Side-chain chemistry of a minibinder against a Pseudomonas phage tail assembly protein

A surface that mixes hydrocarbon with charge is awkward to cover, because a binder must shield nonpolar groups from water without leaving polar ones short of partners. This site on a phage tail assembly protein from Pseudomonas posed that problem: its helices presented leucine, valine and alanine beside loops rich in acidic residues and arginine. All structures and binding effects described here were computed, and none was measured.

Target sequence: MSDLSSSRVLNLDGREIIVRELTVAGVRQMLMPDATDDVVGAALFEEVRLVDLQRMTSLSTEDVESLRPSQLRQVLDACREMNRDFFAMLARLASIQGKR

Starting design, an 88-residue helical minibinder: GERERERERQEAGNIAVYLFRLKAVKMFHKMLEALADGDKEEGFRLLGDFADYYKESVREHAVNEQDKKNYREVFLMFKKLFLKEAAQ

A model of the two together, with the target as the first chain:
């Protein structure tokens, strides 16, 4: 069975975290404004908000609060791999919009 | 029709705000780096750059009043945090 996997599992301190490829609807939903972020959630990683990681994974808010930044970095790396087209789109659109 | 065109404009606006936020985080880290280096003058100069980027982003990309509020919330959040750190 050759299946183009839409998910991947990480084991972080005995927690199984599912990382999945966003659907088109999921991409649209992820780009919508979200006023619920806090400073850490908005700024810990330059690439994404912590809520963005939750949208691409099975991470709960409790998981996010319990894991270390290095563990969440592993989740982000997996998210980049599972969602290459989404991240490529962001990079392309940022380039078109201008330098910075 | 008209409803679909408005949805498309709103999606473009949402993308622009999302990209603004990603860069705002990078600019904020640079401002904090300046403070950590003891260079408050550079930190405030970088805040000025960030304010200019915010104004430009709103002018070029905001499609309605809600978009303007979304940009403003991001800008004010980081500005307030920087000012708090600079006051220490």
């Amino acid at each position: 069975m050759s299946d183009l996997s839409s998910s991947r599992v990480l084991n972080l301190d005995g927690r199984e975290i599912i990382v999945r490829e966003l659907t088109v609807a999921g991409v649209r939903q992820m780009l919508m404004p979200d006023a619920t972020d806090d400073v850490v959630g908005a700024a810990l990683f330059e690439e994404v908000r912590l809520v963005d990681l939750q949208r691409m994974t099975s991470l709960s808010t409790e998981d996010v609060e319990s894991l270390r930044p290095s563990q969440l970095r592993q989740v982000l790396d997996a998210c980049r791999e599972m969602n290459r087209d989404f991240f490529a789109m962001l990079a392309r659109l940022a380039s078109i919009q201008g330098k910075r | 029709g008209e409803r679909e065109r408005e949805r498309e404009r709103q999606e473009a606006g949402n993308i622009a705000v999302y990209l603004f936020r990603l860069k705002a985080v990078k600019m904020f880290h640079k401002m904090l780096e300046a403070l950590a280096d003891g260079d408050k003058e550079e930190g405030f100069r970088l805040l000025g750059d960030f304010a200019d980027y915010y104004k430009e982003s709103v002018r070029e990309h905001a499609v309605n009043e809600q978009d303007k509020k979304n940009y403003r919330e991001v800008f004010l959040m980081f500005k307030k945090l920087f000012l708090k750190e600079a006051a220490q």

Each candidate was made from the best design so far and compared with it. All mutations were in the binder.

The mutation p.Val25Arg, in helix 1, was predicted to weaken binding. Valine had rested against Ala43 and Glu46 of the target, where a helix gives way to a loop. With arginine, the binder could not be placed reliably on the target. A nearby glutamate might seem to invite a positive charge, but the long side chain probably fitted poorly in a space suited to valine. The starting design was retained.

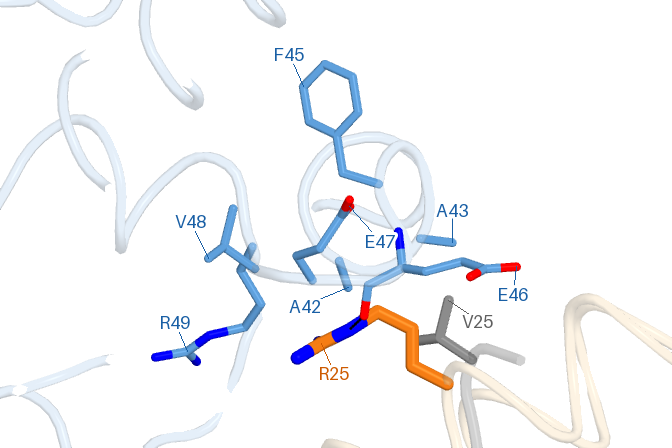
Close-up of p.Val25Arg, with the old side chain in gray, the new one in orange and target residues, including Ala43, Glu46 and Arg49, in blue. Here and below, any dashes link polar atoms that lie close in one sampled model; a bond that most other predictions lack is treated as absent in the text.

The candidate with p.Leu22Gln, also in helix 1, was expected to be a much stronger binder. Leucine had only grazed target residues Glu46, Glu47, Val48 and Leu90, whereas glutamine formed a hydrogen bond to the backbone of Glu47. Binder Arg21 also gained hydrogen bonds to the target backbone at Ala42 and Glu46, and binder Tyr18 settled against target Arg49, although binder His29 lost its packing with Glu46. Loops often leave backbone groups unpaired, and an amide can satisfy them as a hydrocarbon cannot, which plausibly explained the gain. This became the best design so far.

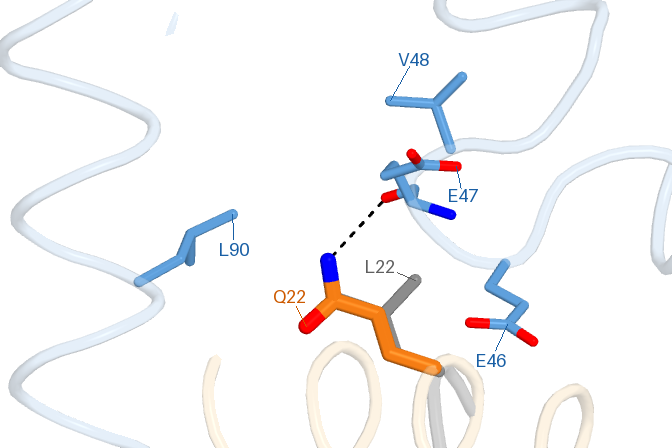
The binder mutation p.Leu22Gln beside target residues Glu46, Glu47, Val48 and Leu90.

One helical turn earlier, p.Tyr18Pro was predicted to be strongly deleterious. Tyrosine had lain against the target's Leu31, Arg49, Asp52 and Leu90 and had hydrogen-bonded to Asp52. No dependable complex emerged with proline. It lacks both the aromatic ring and the hydroxyl, and its backbone nitrogen cannot donate a helical hydrogen bond, so it may have damaged the helix as well as the interface.

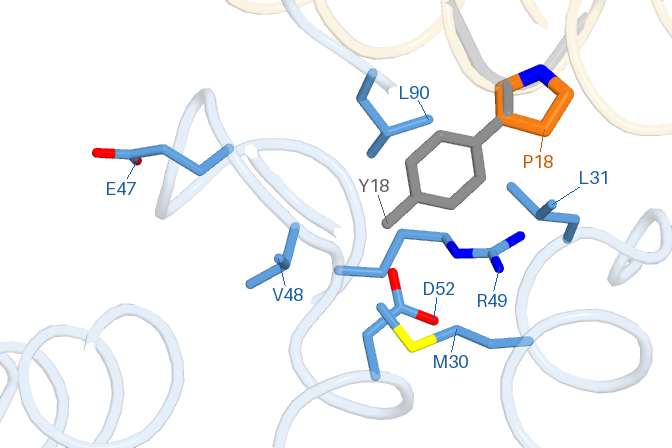
The p.Tyr18Pro candidate laid onto the earlier design's pose, with target residues including Leu31, Arg49, Asp52 and Leu90.

At the adjacent position, p.Leu19Glu was predicted to weaken binding greatly. Leucine had covered a nonpolar patch formed by Leu90, Leu93 and Ala94 on a target helix, and the glutamate candidate had no trustworthy bound arrangement. Burying a carboxylate there would probably have stripped away its water without supplying a compensating partner.

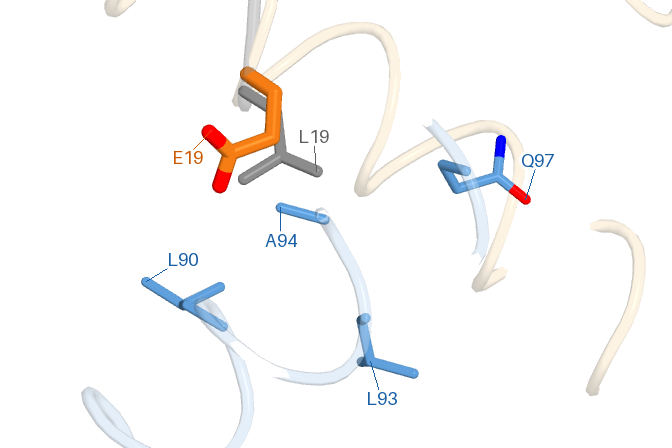
The mutation p.Leu19Glu with Leu90, Leu93, Ala94 and Gln97 of the target.

Farther along helix 1, p.Lys26His was predicted to be neutral. Lysine had leaned on target Glu46, and histidine preserved that contact while adding a hydrogen bond to the same residue. Such a bond may simply replace one made with water, leaving little net benefit. The mutation was not carried forward.

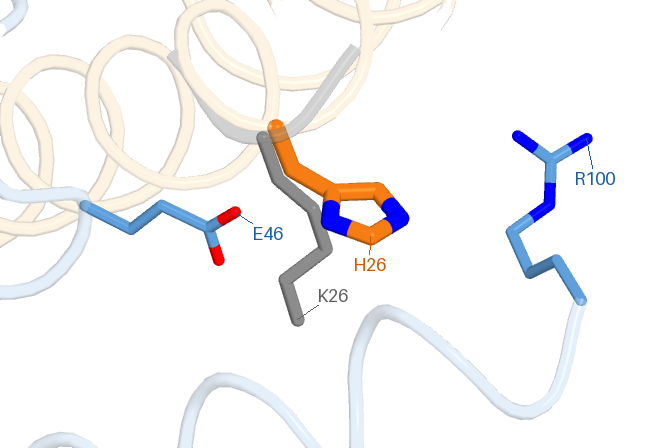
The mutation p.Lys26His with target Glu46 and Arg100.

With p.Leu19Phe, the design was expected to be a much weaker binder. Phenylalanine kept leucine's contacts with target Leu90, Leu93 and Ala94 and extended to Gln97 and Lys99. Next to it, however, binder Tyr18 lost its packing against target Arg49 and Asp52, along with its hydrogen bond to Asp52. The larger ring seemed to have won its extra contacts at the cost of displacing a valuable neighbor.

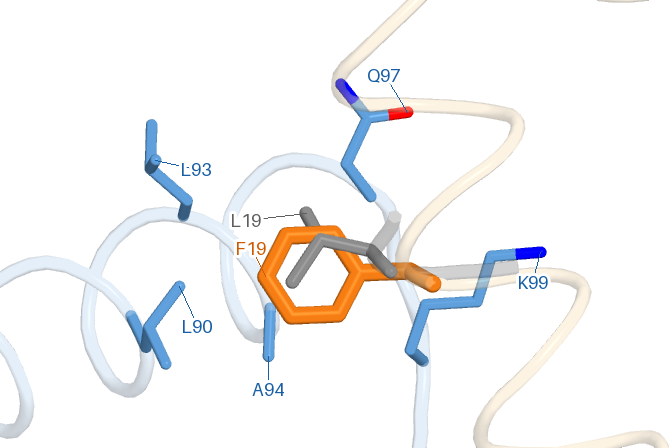
The mutation p.Leu19Phe among target residues Leu90, Leu93, Ala94, Gln97 and Lys99.

In helix 3, p.Met77Tyr was predicted to be highly deleterious. Methionine had fitted against target Val39 and Ala42. Tyrosine stayed on Val39 and hydrogen-bonded to its backbone, but gave up Ala42. In binder helix 1, Tyr18 lost contact with target Arg49, and Arg21 lost both its bond to the target's Glu46 backbone and its packing against Val48. A rigid ring in place of a flexible chain may have shifted how the whole binder sat.

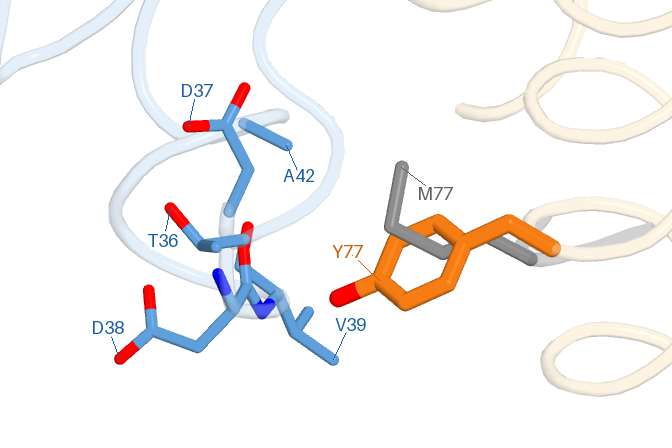
The mutation p.Met77Tyr near target residues including Asp38, Val39 and Ala42.

The helix 1 mutation p.Leu19Tyr was predicted to weaken binding sharply. Tyrosine touched target Ala94 and Gly98 but left Leu90 and Leu93, which leucine had covered, and binder Tyr18 again came away from target Arg49. Together with the glutamate and phenylalanine results, this suggested that position 19 needed a side chain both nonpolar and of moderate size.

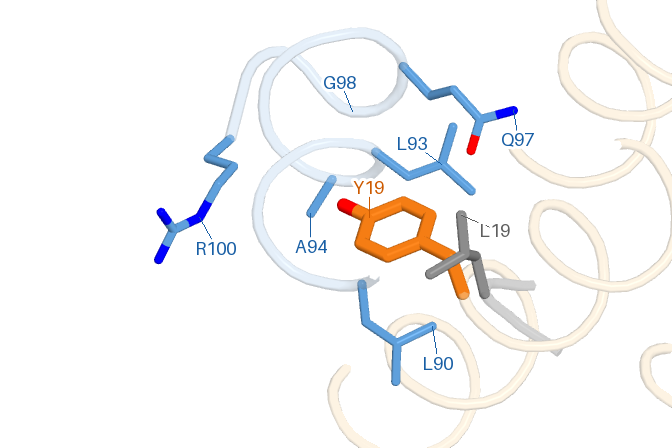
The mutation p.Leu19Tyr with target residues including Leu90, Leu93, Ala94 and Gly98.

The candidate carrying p.Arg21Lys, in helix 1, was expected to be a far weaker binder. Arginine had hydrogen-bonded to the target backbone at Ala42, Glu46 and Glu47 and had lain against Val48 and Arg49, despite sharing the latter's charge. Lysine yielded no convincing placement of the binder. Positive charge alone therefore appeared insufficient. Arginine's flat guanidinium group can donate hydrogen bonds across a wider span than lysine's amine, which probably suited this stretch of backbone.

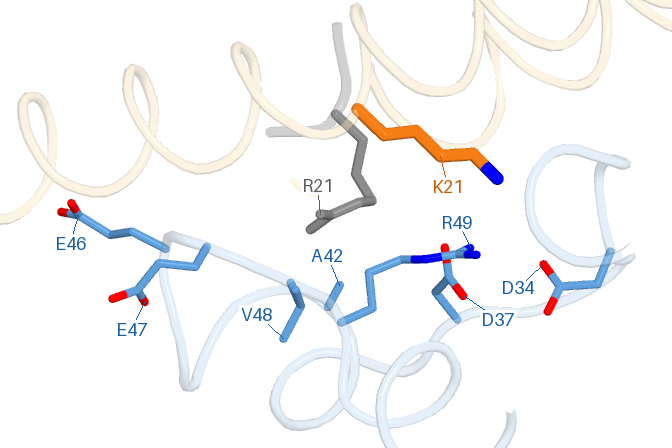
The mutation p.Arg21Lys with target residues including Ala42, Glu46, Glu47, Val48 and Arg49.

In helix 2, p.Tyr53Phe was predicted to leave binding essentially unchanged. Neither ring made a lasting contact with the target, so removing the hydroxyl presumably took nothing from the interface. Tyrosine was kept.

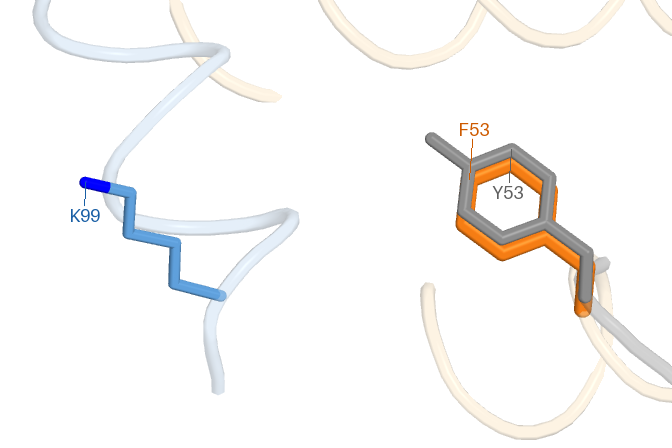
The mutation p.Tyr53Phe shown with Lys99 of the target.

Back in helix 1, p.Tyr18Met was predicted to weaken binding greatly. Methionine still reached the target's nonpolar Leu31 and Leu90, but lacked tyrosine's contacts with Arg49 and Asp52, including the hydrogen bond. Binder Leu19 exchanged target Leu90 for Gln97, and binder Arg21 lost target Val48. Since methionine is comfortable in helices, this result pointed more clearly than proline had to the tyrosine side chain itself, which could serve both the nonpolar and the charged sides of its site.

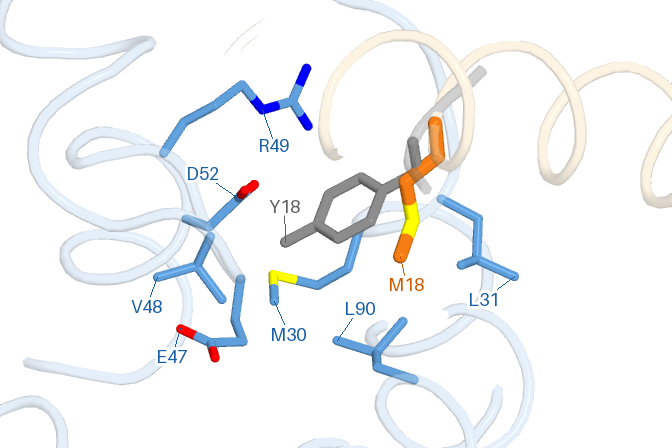
The mutation p.Tyr18Met with target residues including Leu31, Arg49, Asp52 and Leu90.

In the same helix, p.Gln22Asn was predicted to be severely deleterious. Glutamine's hydrogen bond to the backbone of target Glu47 disappeared, and asparagine merely brushed Glu46 and Glu47. Binder Arg21 picked up bonds to the target backbone at Phe45 and Val48 and no longer sat close to the charge of Arg49, but these changes did not compensate. Asparagine carries the same amide on a chain one methylene shorter, so reach appeared to matter as much as polarity.

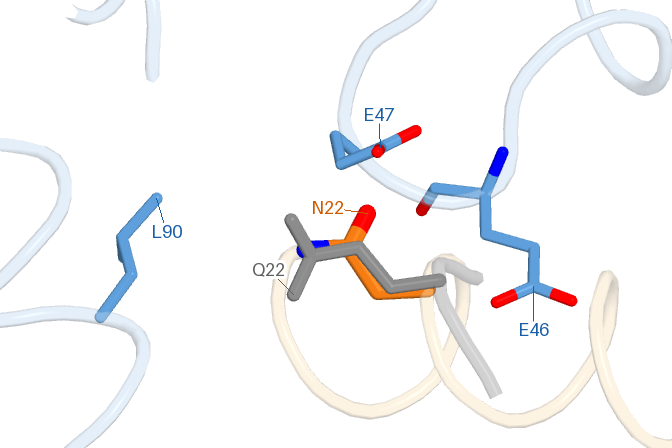
The mutation p.Gln22Asn beside target Glu46, Glu47 and Leu90.

The helix 3 mutation p.Leu81Ala was predicted to strengthen binding. Alanine remained in contact with target Val39, as leucine had been. Binder Phe28 now also reached Val39, and binder Leu19 gained target Gln97. The smaller side chain may have let the surrounding surfaces close more snugly. This candidate, carrying p.Leu22Gln + p.Leu81Ala, became the best design so far.

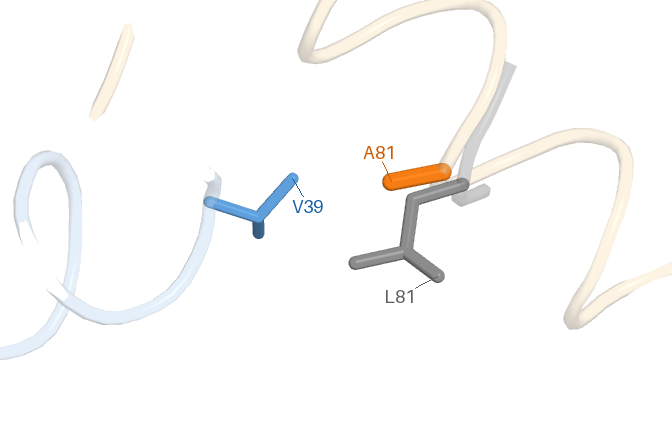
The mutation p.Leu81Ala next to Val39 of the target.

The effect of p.Glu60Asp, in helix 2, was predicted to be neutral. Glutamate had lain against target Arg100 and formed a salt bridge with it, while the shorter aspartate held no persistent contact. Arg100 ends the target sequence shown and was probably mobile and well hydrated, conditions under which an ion pair contributes little. Glutamate stayed in the design.

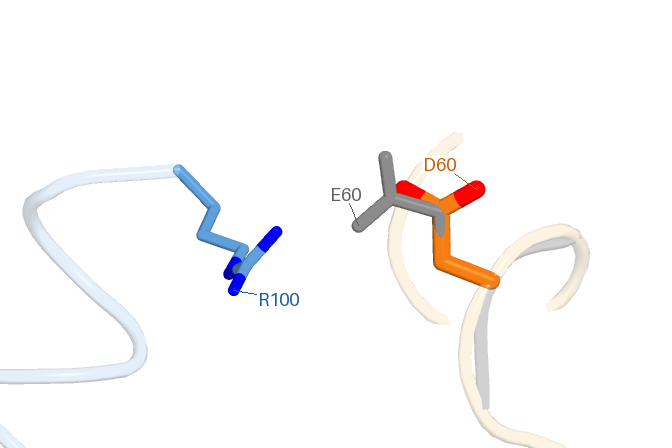
The mutation p.Glu60Asp shown with target Arg100.

In helix 1, p.Arg21Asp was predicted to be strongly deleterious. Arginine had bonded to the target backbone at Ala42, Glu46 and Glu47, whereas aspartate produced no credible complex. A negative charge might have relieved the repulsion from target Arg49, but a short carboxylate cannot donate hydrogen bonds and was probably ill suited to this acidic loop. As with lysine, losing the guanidinium group seemed decisive.

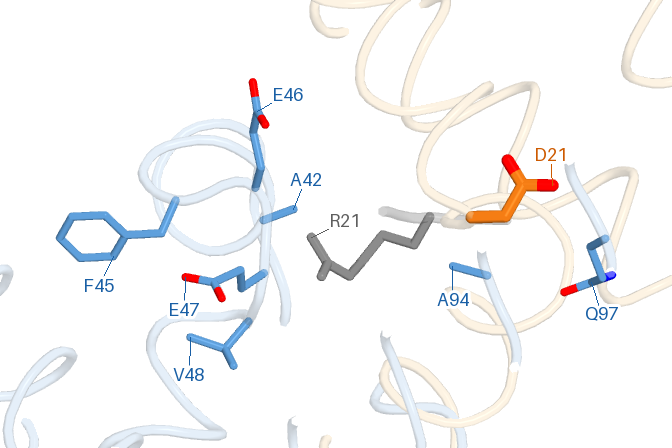
The p.Arg21Asp candidate laid onto the earlier design's pose, with target residues including Ala42, Glu46, Glu47 and Val48.

With p.Asn14Tyr in helix 1, the design was expected to bind about as well as the best design so far. Asparagine had skimmed target Leu31, Met32 and Pro33, and tyrosine made fuller contact with Met32 and Pro33. Elsewhere, the salt bridge from binder Glu60 to target Arg100 was lost. The contacts did not explain why the added packing brought no gain, and the mutation was not retained.

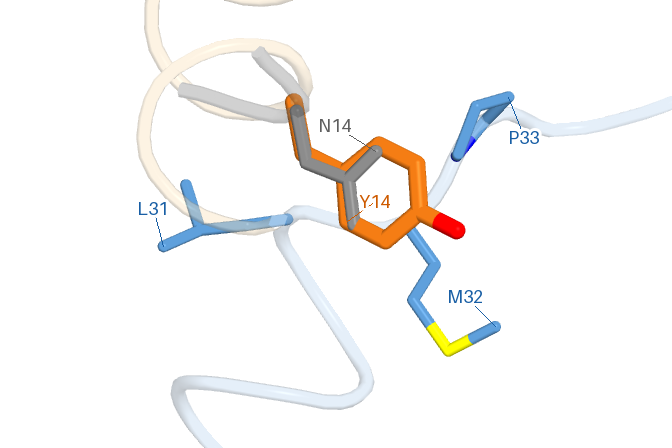
The mutation p.Asn14Tyr alongside target Leu31, Met32 and Pro33.

The helix 2 mutation p.Glu60Gln was predicted to make little difference to binding. Glutamine kept glutamate's length but not its charge, and the salt bridge to target Arg100 gave way to a glancing contact. As with aspartate, the ion pair appeared dispensable. The best design so far was unchanged.

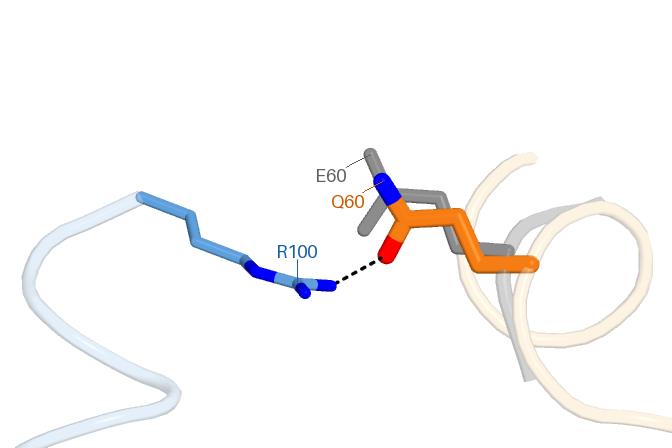
The mutation p.Glu60Gln beside Arg100 of the target.

The mutation p.Val25Arg, now made in the design carrying p.Leu22Gln + p.Leu81Ala, was predicted to weaken binding greatly. Arginine kept valine's contacts with target Ala43 and Glu46, reached Val48 and hydrogen-bonded to the backbone of Glu46 and Glu47. It also brought its positive charge close to target Arg49, while binder Tyr18 lost its packing against Arg49 and Asp52 and its hydrogen bond to Asp52. Crowding and repulsion probably outweighed the new bonds.

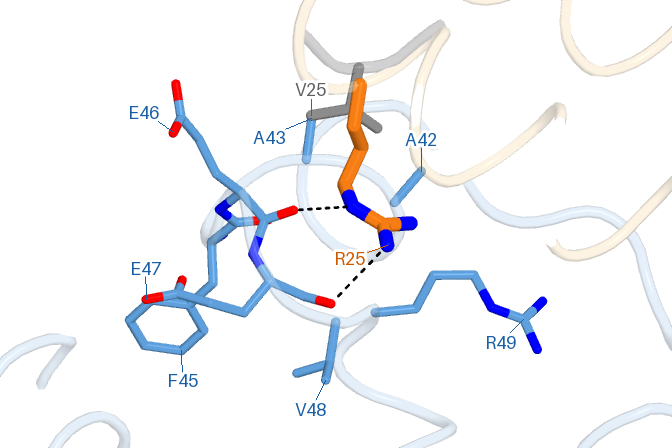
The mutation p.Val25Arg with target residues including Ala43, Glu46, Glu47, Val48 and Arg49.

The best design overall carried p.Leu22Gln + p.Leu81Ala. It was expected to be a much stronger binder than the starting design, and its interface was predicted with confidence.

Final design: GERERERERQEAGNIAVYLFRQKAVKMFHKMLEALADGDKEEGFRLLGDFADYYKESVREHAVNEQDKKNYREVFLMFKKAFLKEAAQ

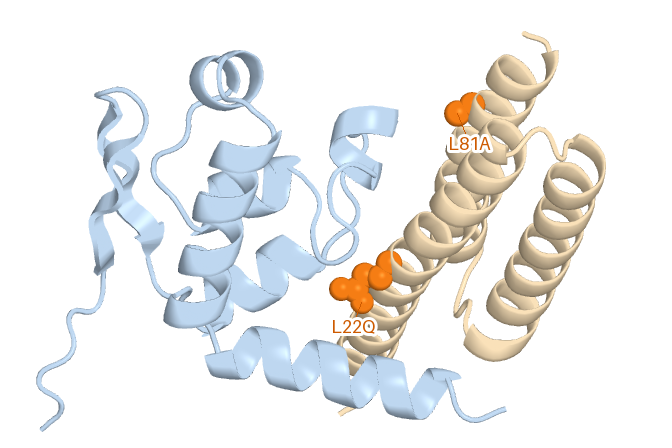
The whole final complex, with the target in pale blue, the binder in pale orange and the side chains changed by p.Leu22Gln + p.Leu81Ala as orange spheres.

The predictions favored an interface carried mainly by binder helix 1. Position 18 preferred tyrosine, with a ring to cover target Leu31 and Leu90 and a hydroxyl for Asp52. Position 19 preferred a nonpolar side chain of leucine's size against target Leu90, Leu93 and Ala94. The backbone of the target's acidic loop was best served by long hydrogen-bond donors, arginine at binder position 21 and glutamine at 22, with compact valine at 25. In helix 3, flexible methionine at 77 and small alanine at 81 suited the surface around target Val39. Positions 14, 26, 53 and 60 tolerated the mutations tried without predicted benefit.

The predictions disfavored proline or methionine at 18, an acid at 19 or 21, aromatic bulk at 19 or 77, and arginine at 25. Even the close substitutes lysine at 21 and asparagine at 22 were costly, and new contacts did not pay when binder Tyr18 lost part of its hold on the target.